User: The target is the TfoX N-terminal domain-containing protein, and both chains are numbered sequentially.

Target sequence: MPAPLPDYVTHSVELLSPLGAVRILRMFGGFGLYVDDVFMALVANEQLYLKADDTTRGRFEAAGCRPFVYEGGSKTVTMSYWTAPDDALESPALMLPWARLAFEAGLRARAAKTRTKRPPTRGKSSS

Starting nanobody: EVQLVESGGGLVQAGGSLRLSCVASGITLGNHLMAWYRQPPGNERDWVATIVSDVTKYADSVKGRFTVSRDNAKNTLYLQMNSLEPEDTATYYCWDERYEIWGQGTLVTVSS

Predicted structure:
Amino acid sequence: MPAPLPDYVTHSVELLSPLGAVRILRMFGGFGLYVDDVFMALVANEQLYLKADDTTRGRFEAAGCRPFVYEGGSKTVTMSYWTAPDDALESPALMLPWARLAFEAGLRARAAKTRTKRPPTRGKSSS
Amino acid sequence: EVQLVESGGGLVQAGGSLRLSCVASGITLGNHLMAWYRQPPGNERDWVATIVSDVTKYADSVKGRFTVSRDNAKNTLYLQMNSLEPEDTATYYCWDERYEIWGQGTLVTVSS
Repeated sequence: MPAPLPDYVTHSVELLSPLGAVRILRMFGGFGLYVDDVFMALVANEQLYLKADDTTRGRFEAAGCRPFVYEGGSKTVTMSYWTAPDDALESPALMLPWARLAFEAGLRARAAKTRTKRPPTRGKSSS
Repeated sequence: EVQLVESGGGLVQAGGSLRLSCVASGITLGNHLMAWYRQPPGNERDWVATIVSDVTKYADSVKGRFTVSRDNAKNTLYLQMNSLEPEDTATYYCWDERYEIWGQGTLVTVSS
């Protein structure tokens, strides 16, 4: 039985809704967000973070966005999820270009999981 | 193809222990964000534990009883479950964030 969602979570869902049907996954004190079953965002520390990969990260960096930092004890890990520019938080239309980058990064990750791994099949043997 | 396969579930008496394994293939685990979730019968899937690199976090309901760890040489994520309670009865799933994949699950039944 889920508790009511905080306003910043429902706002994040609304910002992403032009892309498709948003579904929520509860995680480590925050929320993961799927759009059309593509995992592409998370909400942590009351902030929306969008999935990025090597193809898209430069766009977020060039716009002055910040990555999500996962903290535990004296250690931190920087994750490949990034804020959008502040003006994108004002409407789904302004968010859409950033959300699309995240969706595309999610699609690339999905496609990567279907690659066939193949062991070497050479007949040569060295003794 | 990237796959996660859980094992180690079964029937155990309350107070007992089990260790679950999640073997990855098609990827090398390393520093990926990985998590354990569980789905009690008739309920939604709940978060249990997360590991990113060597940083771990736990749901309050399992802190002090469960430990998540990763063995990169065996490409395996573990969940050590101690002091099991009937409320821990669920199908346990591992999840990998980078590729967004779930295992098929392993059933744990804790009897009183």

Model: All structures and outcomes here are computed predictions, judged at the binding interface, rather than measurements.

User: Before I order the binder replacements L33Y and K57Y, in CDR1 and CDR2, do they hurt binding?

Model: No, they are predicted to help, and this candidate becomes the running best. Leu33 lies against target Phe28 and Met79; Tyr33 touches Met27 and Met79 and hydrogen-bonds to Phe28's backbone. Tyr57 gives up lysine's hydrogen bond to target Glu71's backbone, but reaches Phe28 and hydrogen-bonds to Tyr70. Tyrosines plausibly suit this aromatic, methionine-rich patch, though the pose also shifts and neither earns sole credit.

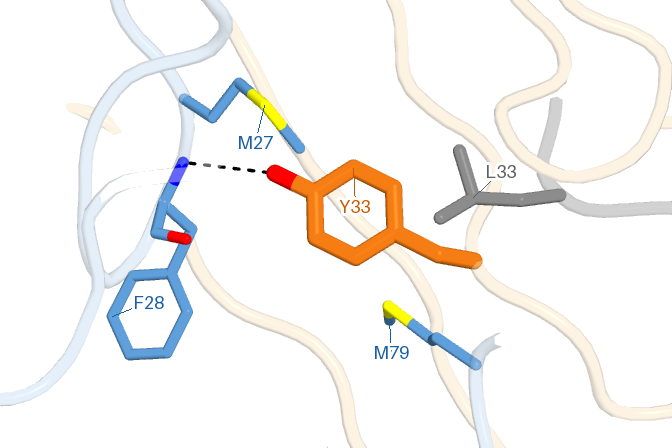
L33Y beside target Met27, Phe28 and Met79, with the old side chain gray, the new one orange and target residues blue. Each close-up shows one of several predicted models, with close polar atoms joined by dashes; only those that persist from model to model count as bonds in the text.

User: What is the expected outcome of N31D in CDR1 with V52I in CDR2?

Model: Binding is expected to improve, and both carry forward into the running best. Asn31 rests on target Val77, whereas Asp31 forms a salt bridge with Lys75 in a target loop. Ile52 keeps valine's contacts with target Tyr70 and Val77. Charge pairing or a snugger hydrophobic fit could explain the gain.

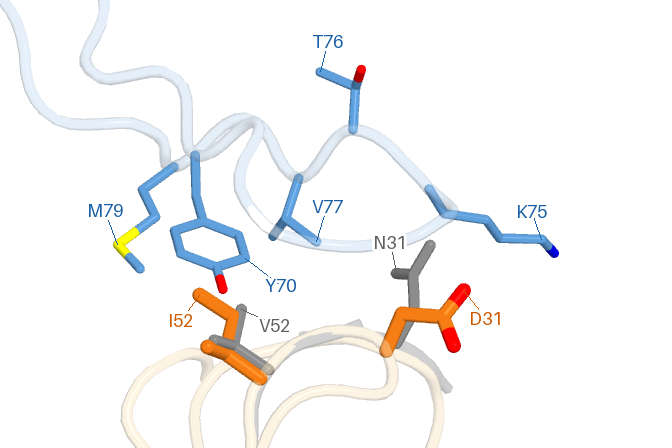
N31D and V52I near target Tyr70, Lys75 and Val77.

User: What happens when the binder carries Y57G?

Model: Predicted binding deteriorates sharply. Tyr57 leans on target Phe28 and hydrogen-bonds to Tyr70; with glycine, no reliable pose emerges. Removing the side chain probably takes away support at Phe28 and may loosen CDR2.

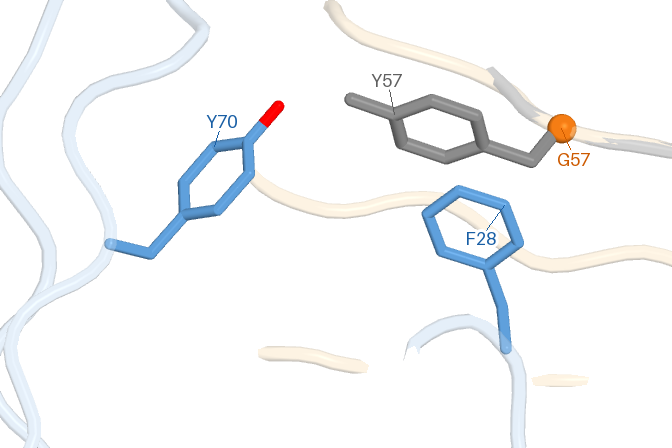
Y57G laid onto the earlier design's pose, beside target Phe28 and Tyr70.

User: Would S53F in CDR2 with E100Y in CDR3 hurt?

Model: Yes, predicted binding suffers badly. Ser53 touches target Tyr70 and hydrogen-bonds to Lys75's backbone. Glu100 pairs with target Lys51 and Lys113, hydrogen-bonds to Tyr81 and touches Phe39. The candidate has no dependable pose, so crowding by either ring or loss of the negative charge is only a possible cause.

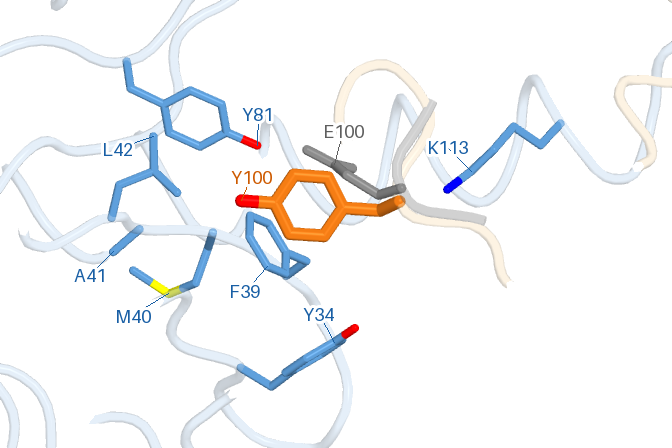
E100Y laid onto the earlier design's pose, near target Tyr34, Phe39, Tyr81 and Lys113.

User: What should I expect from Y99N in CDR3?

Model: Predicted binding is about unchanged, and the running best stays. Tyr99 and Asn99 both hydrogen-bond through their backbone to Lys113, in a target helix. That bond needs no particular side chain, which may be why the ring is dispensable.

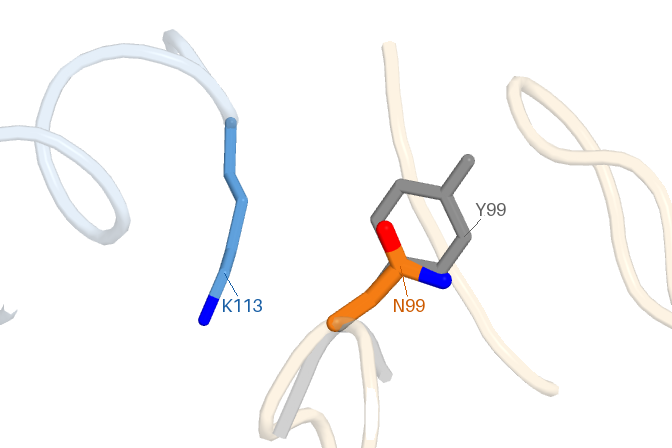
Y99N beside target Lys113.

User: How does binding respond to I52L with Y57G?

Model: It is predicted to fall steeply. Leu52 retains isoleucine's contacts with target Tyr70 and Val77, but Gly57 only grazes Phe28 and loses the hydrogen bond to Tyr70. Binder Asp31 and Ser53 also release target Lys75. Since Y57G is damaging alone, this says little about leucine.

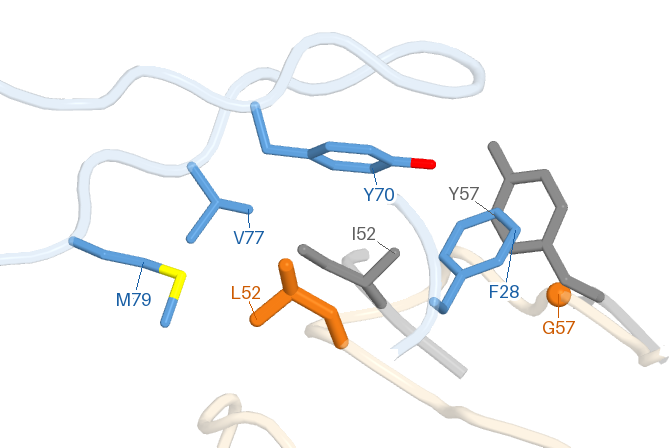
I52L and Y57G near target Phe28, Tyr70 and Val77.

User: Is there a cost to Y33L with D54W in CDR2?

Model: Yes, a large predicted one. Leu33 still touches target Met27 and Phe28 and adds Met79, but lacks tyrosine's hydrogen bond to Phe28's backbone. Trp54 trades aspartate's hydrogen bonds with target Ser74 for contact with Lys75, which binder Asp31 and Ser53 release. Either replacement could be responsible.

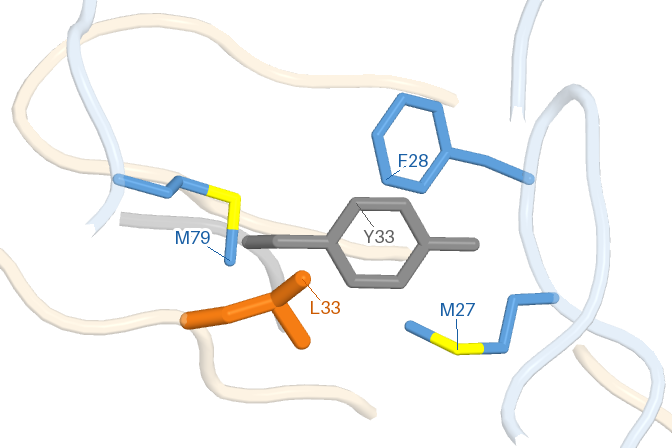
Y33L beside target Met27, Phe28 and Met79.

User: What is the outlook for Y33D with Y99F?

Model: Binding is predicted to be much weaker. Tyr33 normally sits against target Met27 and Phe28, and Tyr99 bonds through its backbone to Lys113, but this candidate yields no trustworthy pose. Position 99 tolerates asparagine, so I suspect Asp33, which would put a charge against a hydrophobic patch.

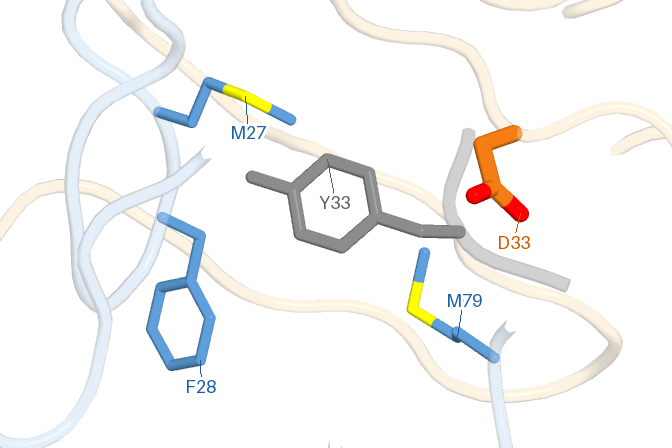
Y33D beside target Met27, Phe28 and Met79.

User: What happens with Y33L and S53G together?

Model: Modelled binding deteriorates. Leu33 stays on target Met27 and Phe28 without tyrosine's hydrogen bond. Gly53 loses serine's hold on target Tyr70 and the Lys75 backbone, merely brushing Val77. Both sites give up a polar anchor, and their effects cannot be separated.

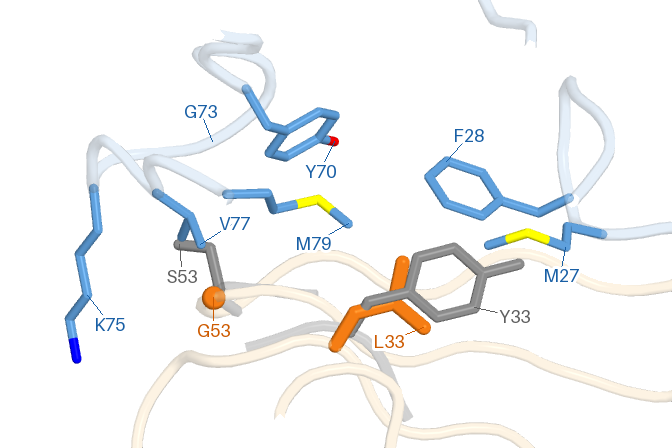
Y33L and S53G near target Met27, Phe28, Tyr70, Lys75 and Val77.

User: Before I order D54G, does it hurt?

Model: No, it is predicted to be essentially neutral, leaving the running best in place. Asp54 hydrogen-bonds to the side chain and backbone of target Ser74, while Gly54 makes no lasting contact. Those bonds appear expendable, perhaps because water can satisfy a loop serine just as well.

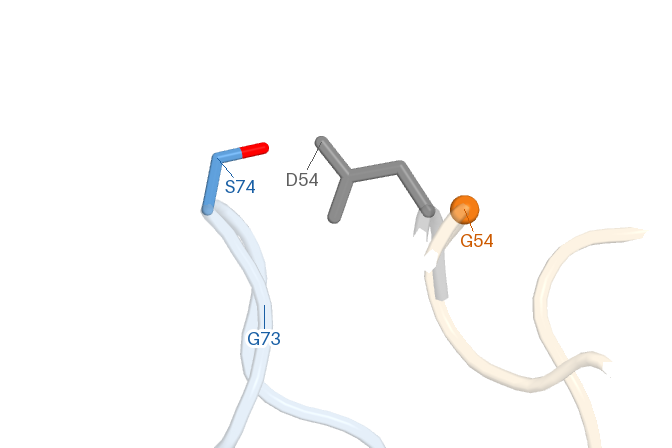
D54G beside target Gly73 and Ser74.

User: What is the expected outcome of D54N?

Model: Binding is expected to diminish greatly. Asn54 also loses target Ser74, but the glycine result suggests that alone is harmless. Here binder Ser53 additionally lets go of target Tyr70 and the Lys75 backbone, so a rearranged CDR2 may be the cost. The contacts do not explain why such a similar side chain would cause it.

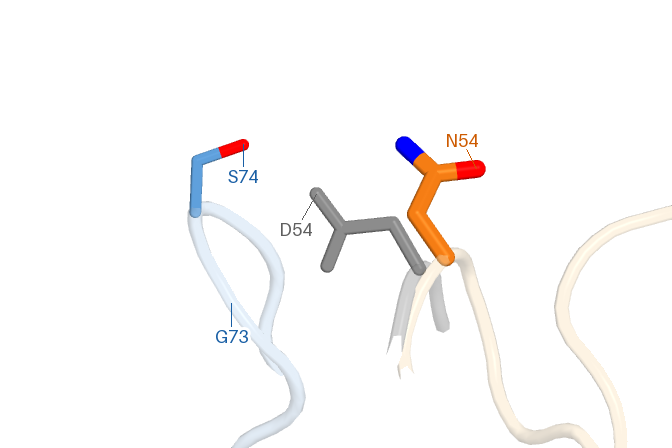
D54N beside target Gly73 and Ser74.

User: What do D54F and V55S, both in CDR2, do to binding?

Model: Predicted binding drops heavily. Phe54 loses aspartate's bonds to target Ser74 and finds no steady partner. Val55 only skims the target loop, whereas Ser55 touches Gly72 and hydrogen-bonds to Gly73's backbone. Binder Ser53 again loses its contacts, which suggests that a new bond nearby does not make up for disturbing CDR2.

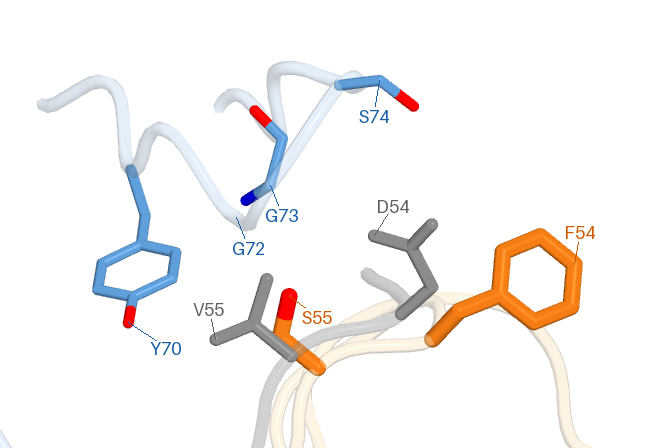
D54F and V55S near target Tyr70, Gly72, Gly73 and Ser74.

User: Would Y33V with Y57F set binding back?

Model: Yes, severely, according to the prediction. Val33 touches only target Met79, giving up tyrosine's contacts with Met27 and Phe28. Phe57 lies against target Phe28 and Tyr70 but has no hydroxyl for hydrogen bonding. Binder Asp54 replaces Asp31 as the partner of target Lys75. Valine may be too short, though it is not tested alone.

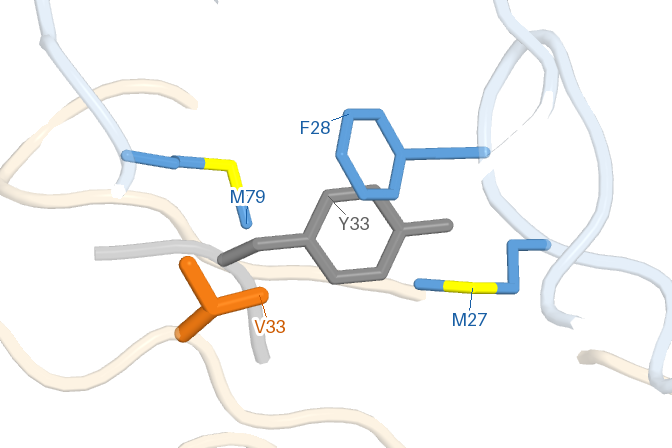
Y33V beside target Met27, Phe28 and Met79.

User: What should I expect from E100D?

Model: Predicted binding improves, making this the running best. Glu100 has salt bridges with target Lys51 and Lys113 and a hydrogen bond to Tyr81. Asp100 gives these up and nestles against target Tyr34 and Phe39, hydrogen-bonding to Tyr34 and keeping its backbone bond to Lys113. Binder Arg98 and Val2 gain backbone hydrogen bonds with target Lys51 and Lys113, respectively. The shorter side chain seems to seat CDR3 better, outweighing the lost salt bridges.

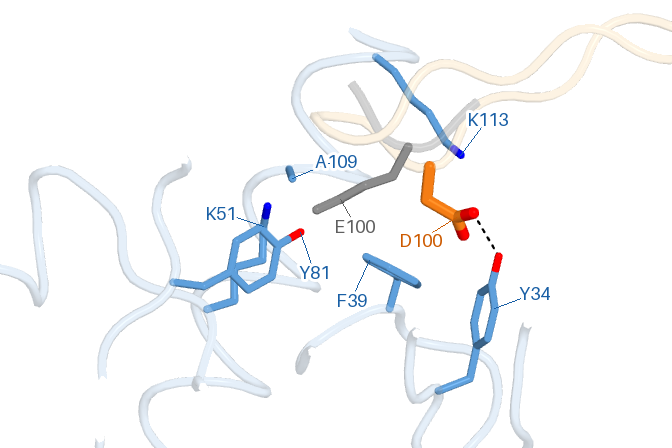
E100D among target Tyr34, Phe39, Lys51, Tyr81 and Lys113.

User: What happens when CDR3 carries W95V?

Model: Binding is predicted to deteriorate drastically. Trp95 spans Leu25, Met27 and Phe39 on the target's strands, and with valine no convincing pose is found. A small side chain probably cannot cover that broad hydrophobic surface.

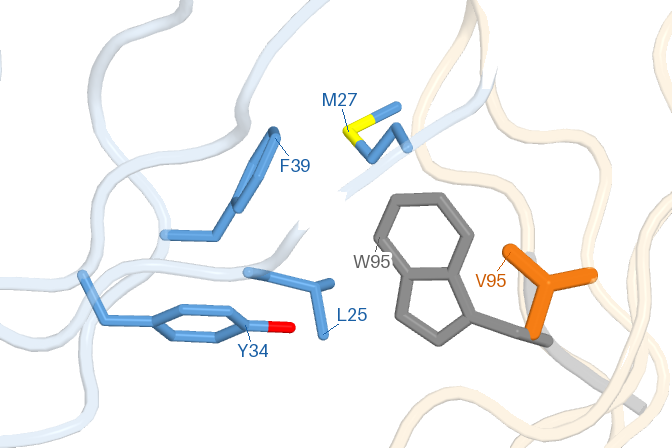
W95V near target Leu25, Met27, Tyr34 and Phe39.

User: Before I order S53E with I101W in CDR3, do they hurt?

Model: Yes, predicted binding suffers. Glu53 leaves serine's contact with target Tyr70, keeps a bond to Lys75's backbone and adds hydrogen bonds to Ser74. Trp101 rests on target Lys113 as isoleucine does, but binder Val2 loses Lys113 and Ile52 loses target Val77. The larger side chains may displace their neighbours.

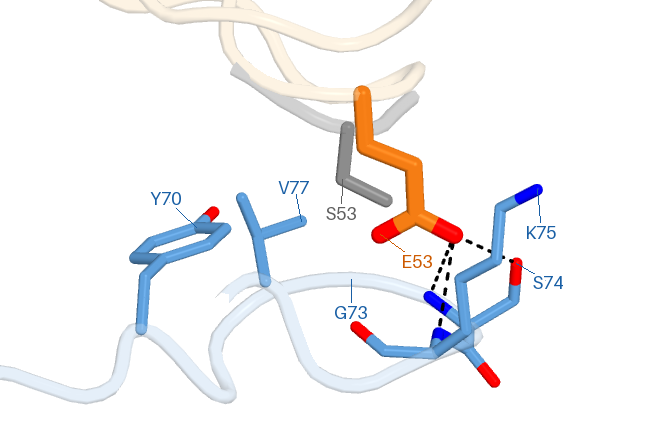
S53E near target Tyr70, Gly73, Ser74 and Lys75.

User: What is the expected outcome of S53Q with R98Q in CDR3?

Model: Binding is expected to diminish. Gln53 swaps serine's contacts with target Tyr70 and Lys75 for Val77. Gln98 loses the backbone bond that Arg98 makes to target Lys51 and hardly reaches the surface. Binder Asp31's salt bridge and Asp54's hydrogen bonds also vanish, so the loss may be spread across several loops.

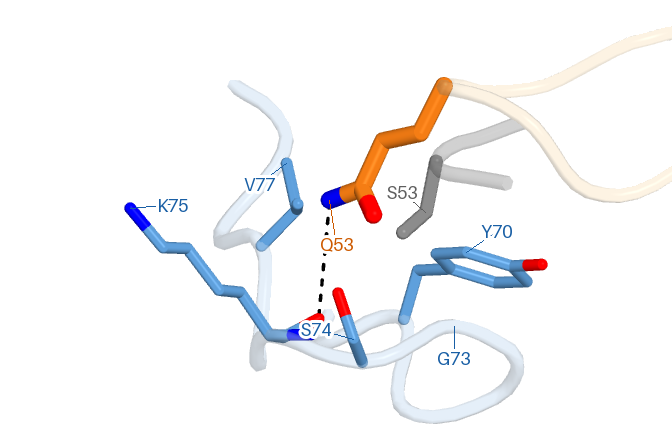
S53Q near target Tyr70, Lys75 and Val77.

User: How does binding respond to D31N with Y57K?

Model: It is predicted to stay about level, and the running best is unchanged. Asn31 loses the salt bridge with target Lys75. Lys57 loses tyrosine's contacts with target Tyr70 but still lies against Phe28. Neither the salt bridge nor the ring looks essential here; lysine's long chain may supply packing that glycine cannot.

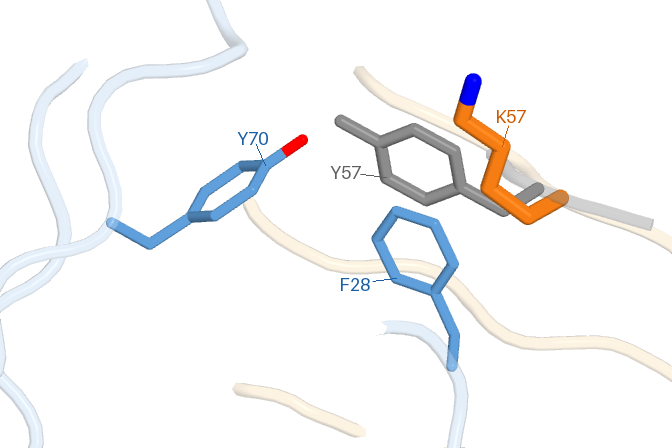
Y57K beside target Phe28 and Tyr70.

User: Which design is best overall?

Model: The one carrying N31D, L33Y, V52I, K57Y and E100D. Its modelled interface is confident, and it is predicted to bind far better than the starting nanobody.

Final sequence: EVQLVESGGGLVQAGGSLRLSCVASGITLGDHYMAWYRQPPGNERDWVATIISDVTYYADSVKGRFTVSRDNAKNTLYLQMNSLEPEDTATYYCWDERYDIWGQGTLVTVSS

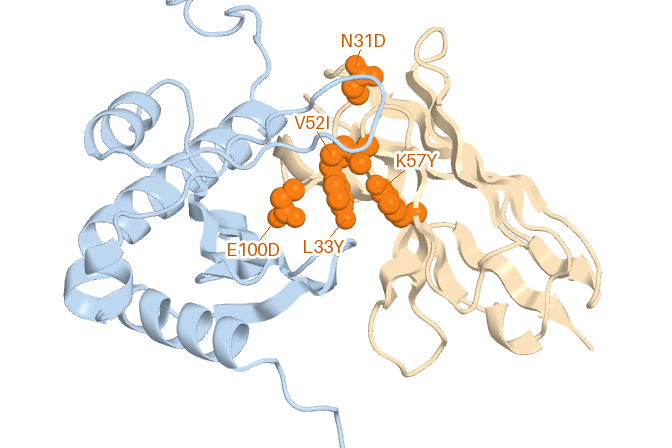
The whole final complex, with the target pale blue, the binder pale orange and side chains that differ from the start as orange spheres.

User: What does this target want from a binder?

Model: The predictions favor broad hydrophobic cover of target Leu25, Met27, Phe28 and Phe39. Binder Trp95 is central, supported by framework Tyr37, Trp47 and Trp102. Position 33 does best with tyrosine, which both packs and hydrogen-bonds, although it never changes alone. Position 57 appears to need a side chain long enough to reach target Phe28, such as tyrosine or lysine.

Against the target loop from Tyr70 to Val77, they favor hydrophobic Ile52 and small, polar Ser53, with aspartate or glycine at binder position 54. Asp31 pairs with target Lys75 but may be optional. In CDR3, they prefer aspartate to glutamate at 100, beside target Tyr34 and Phe39, along with backbone bonds to target Lys51 and Lys113. Position 99 accepts tyrosine or asparagine.

The clearest things to avoid are glycine at 57, valine at 95 and asparagine at 54. Smaller or charged residues at 33, replacements of Ser53 and bulky rings at 54 or 100 also fare poorly in the predictions, though only in combination with other changes.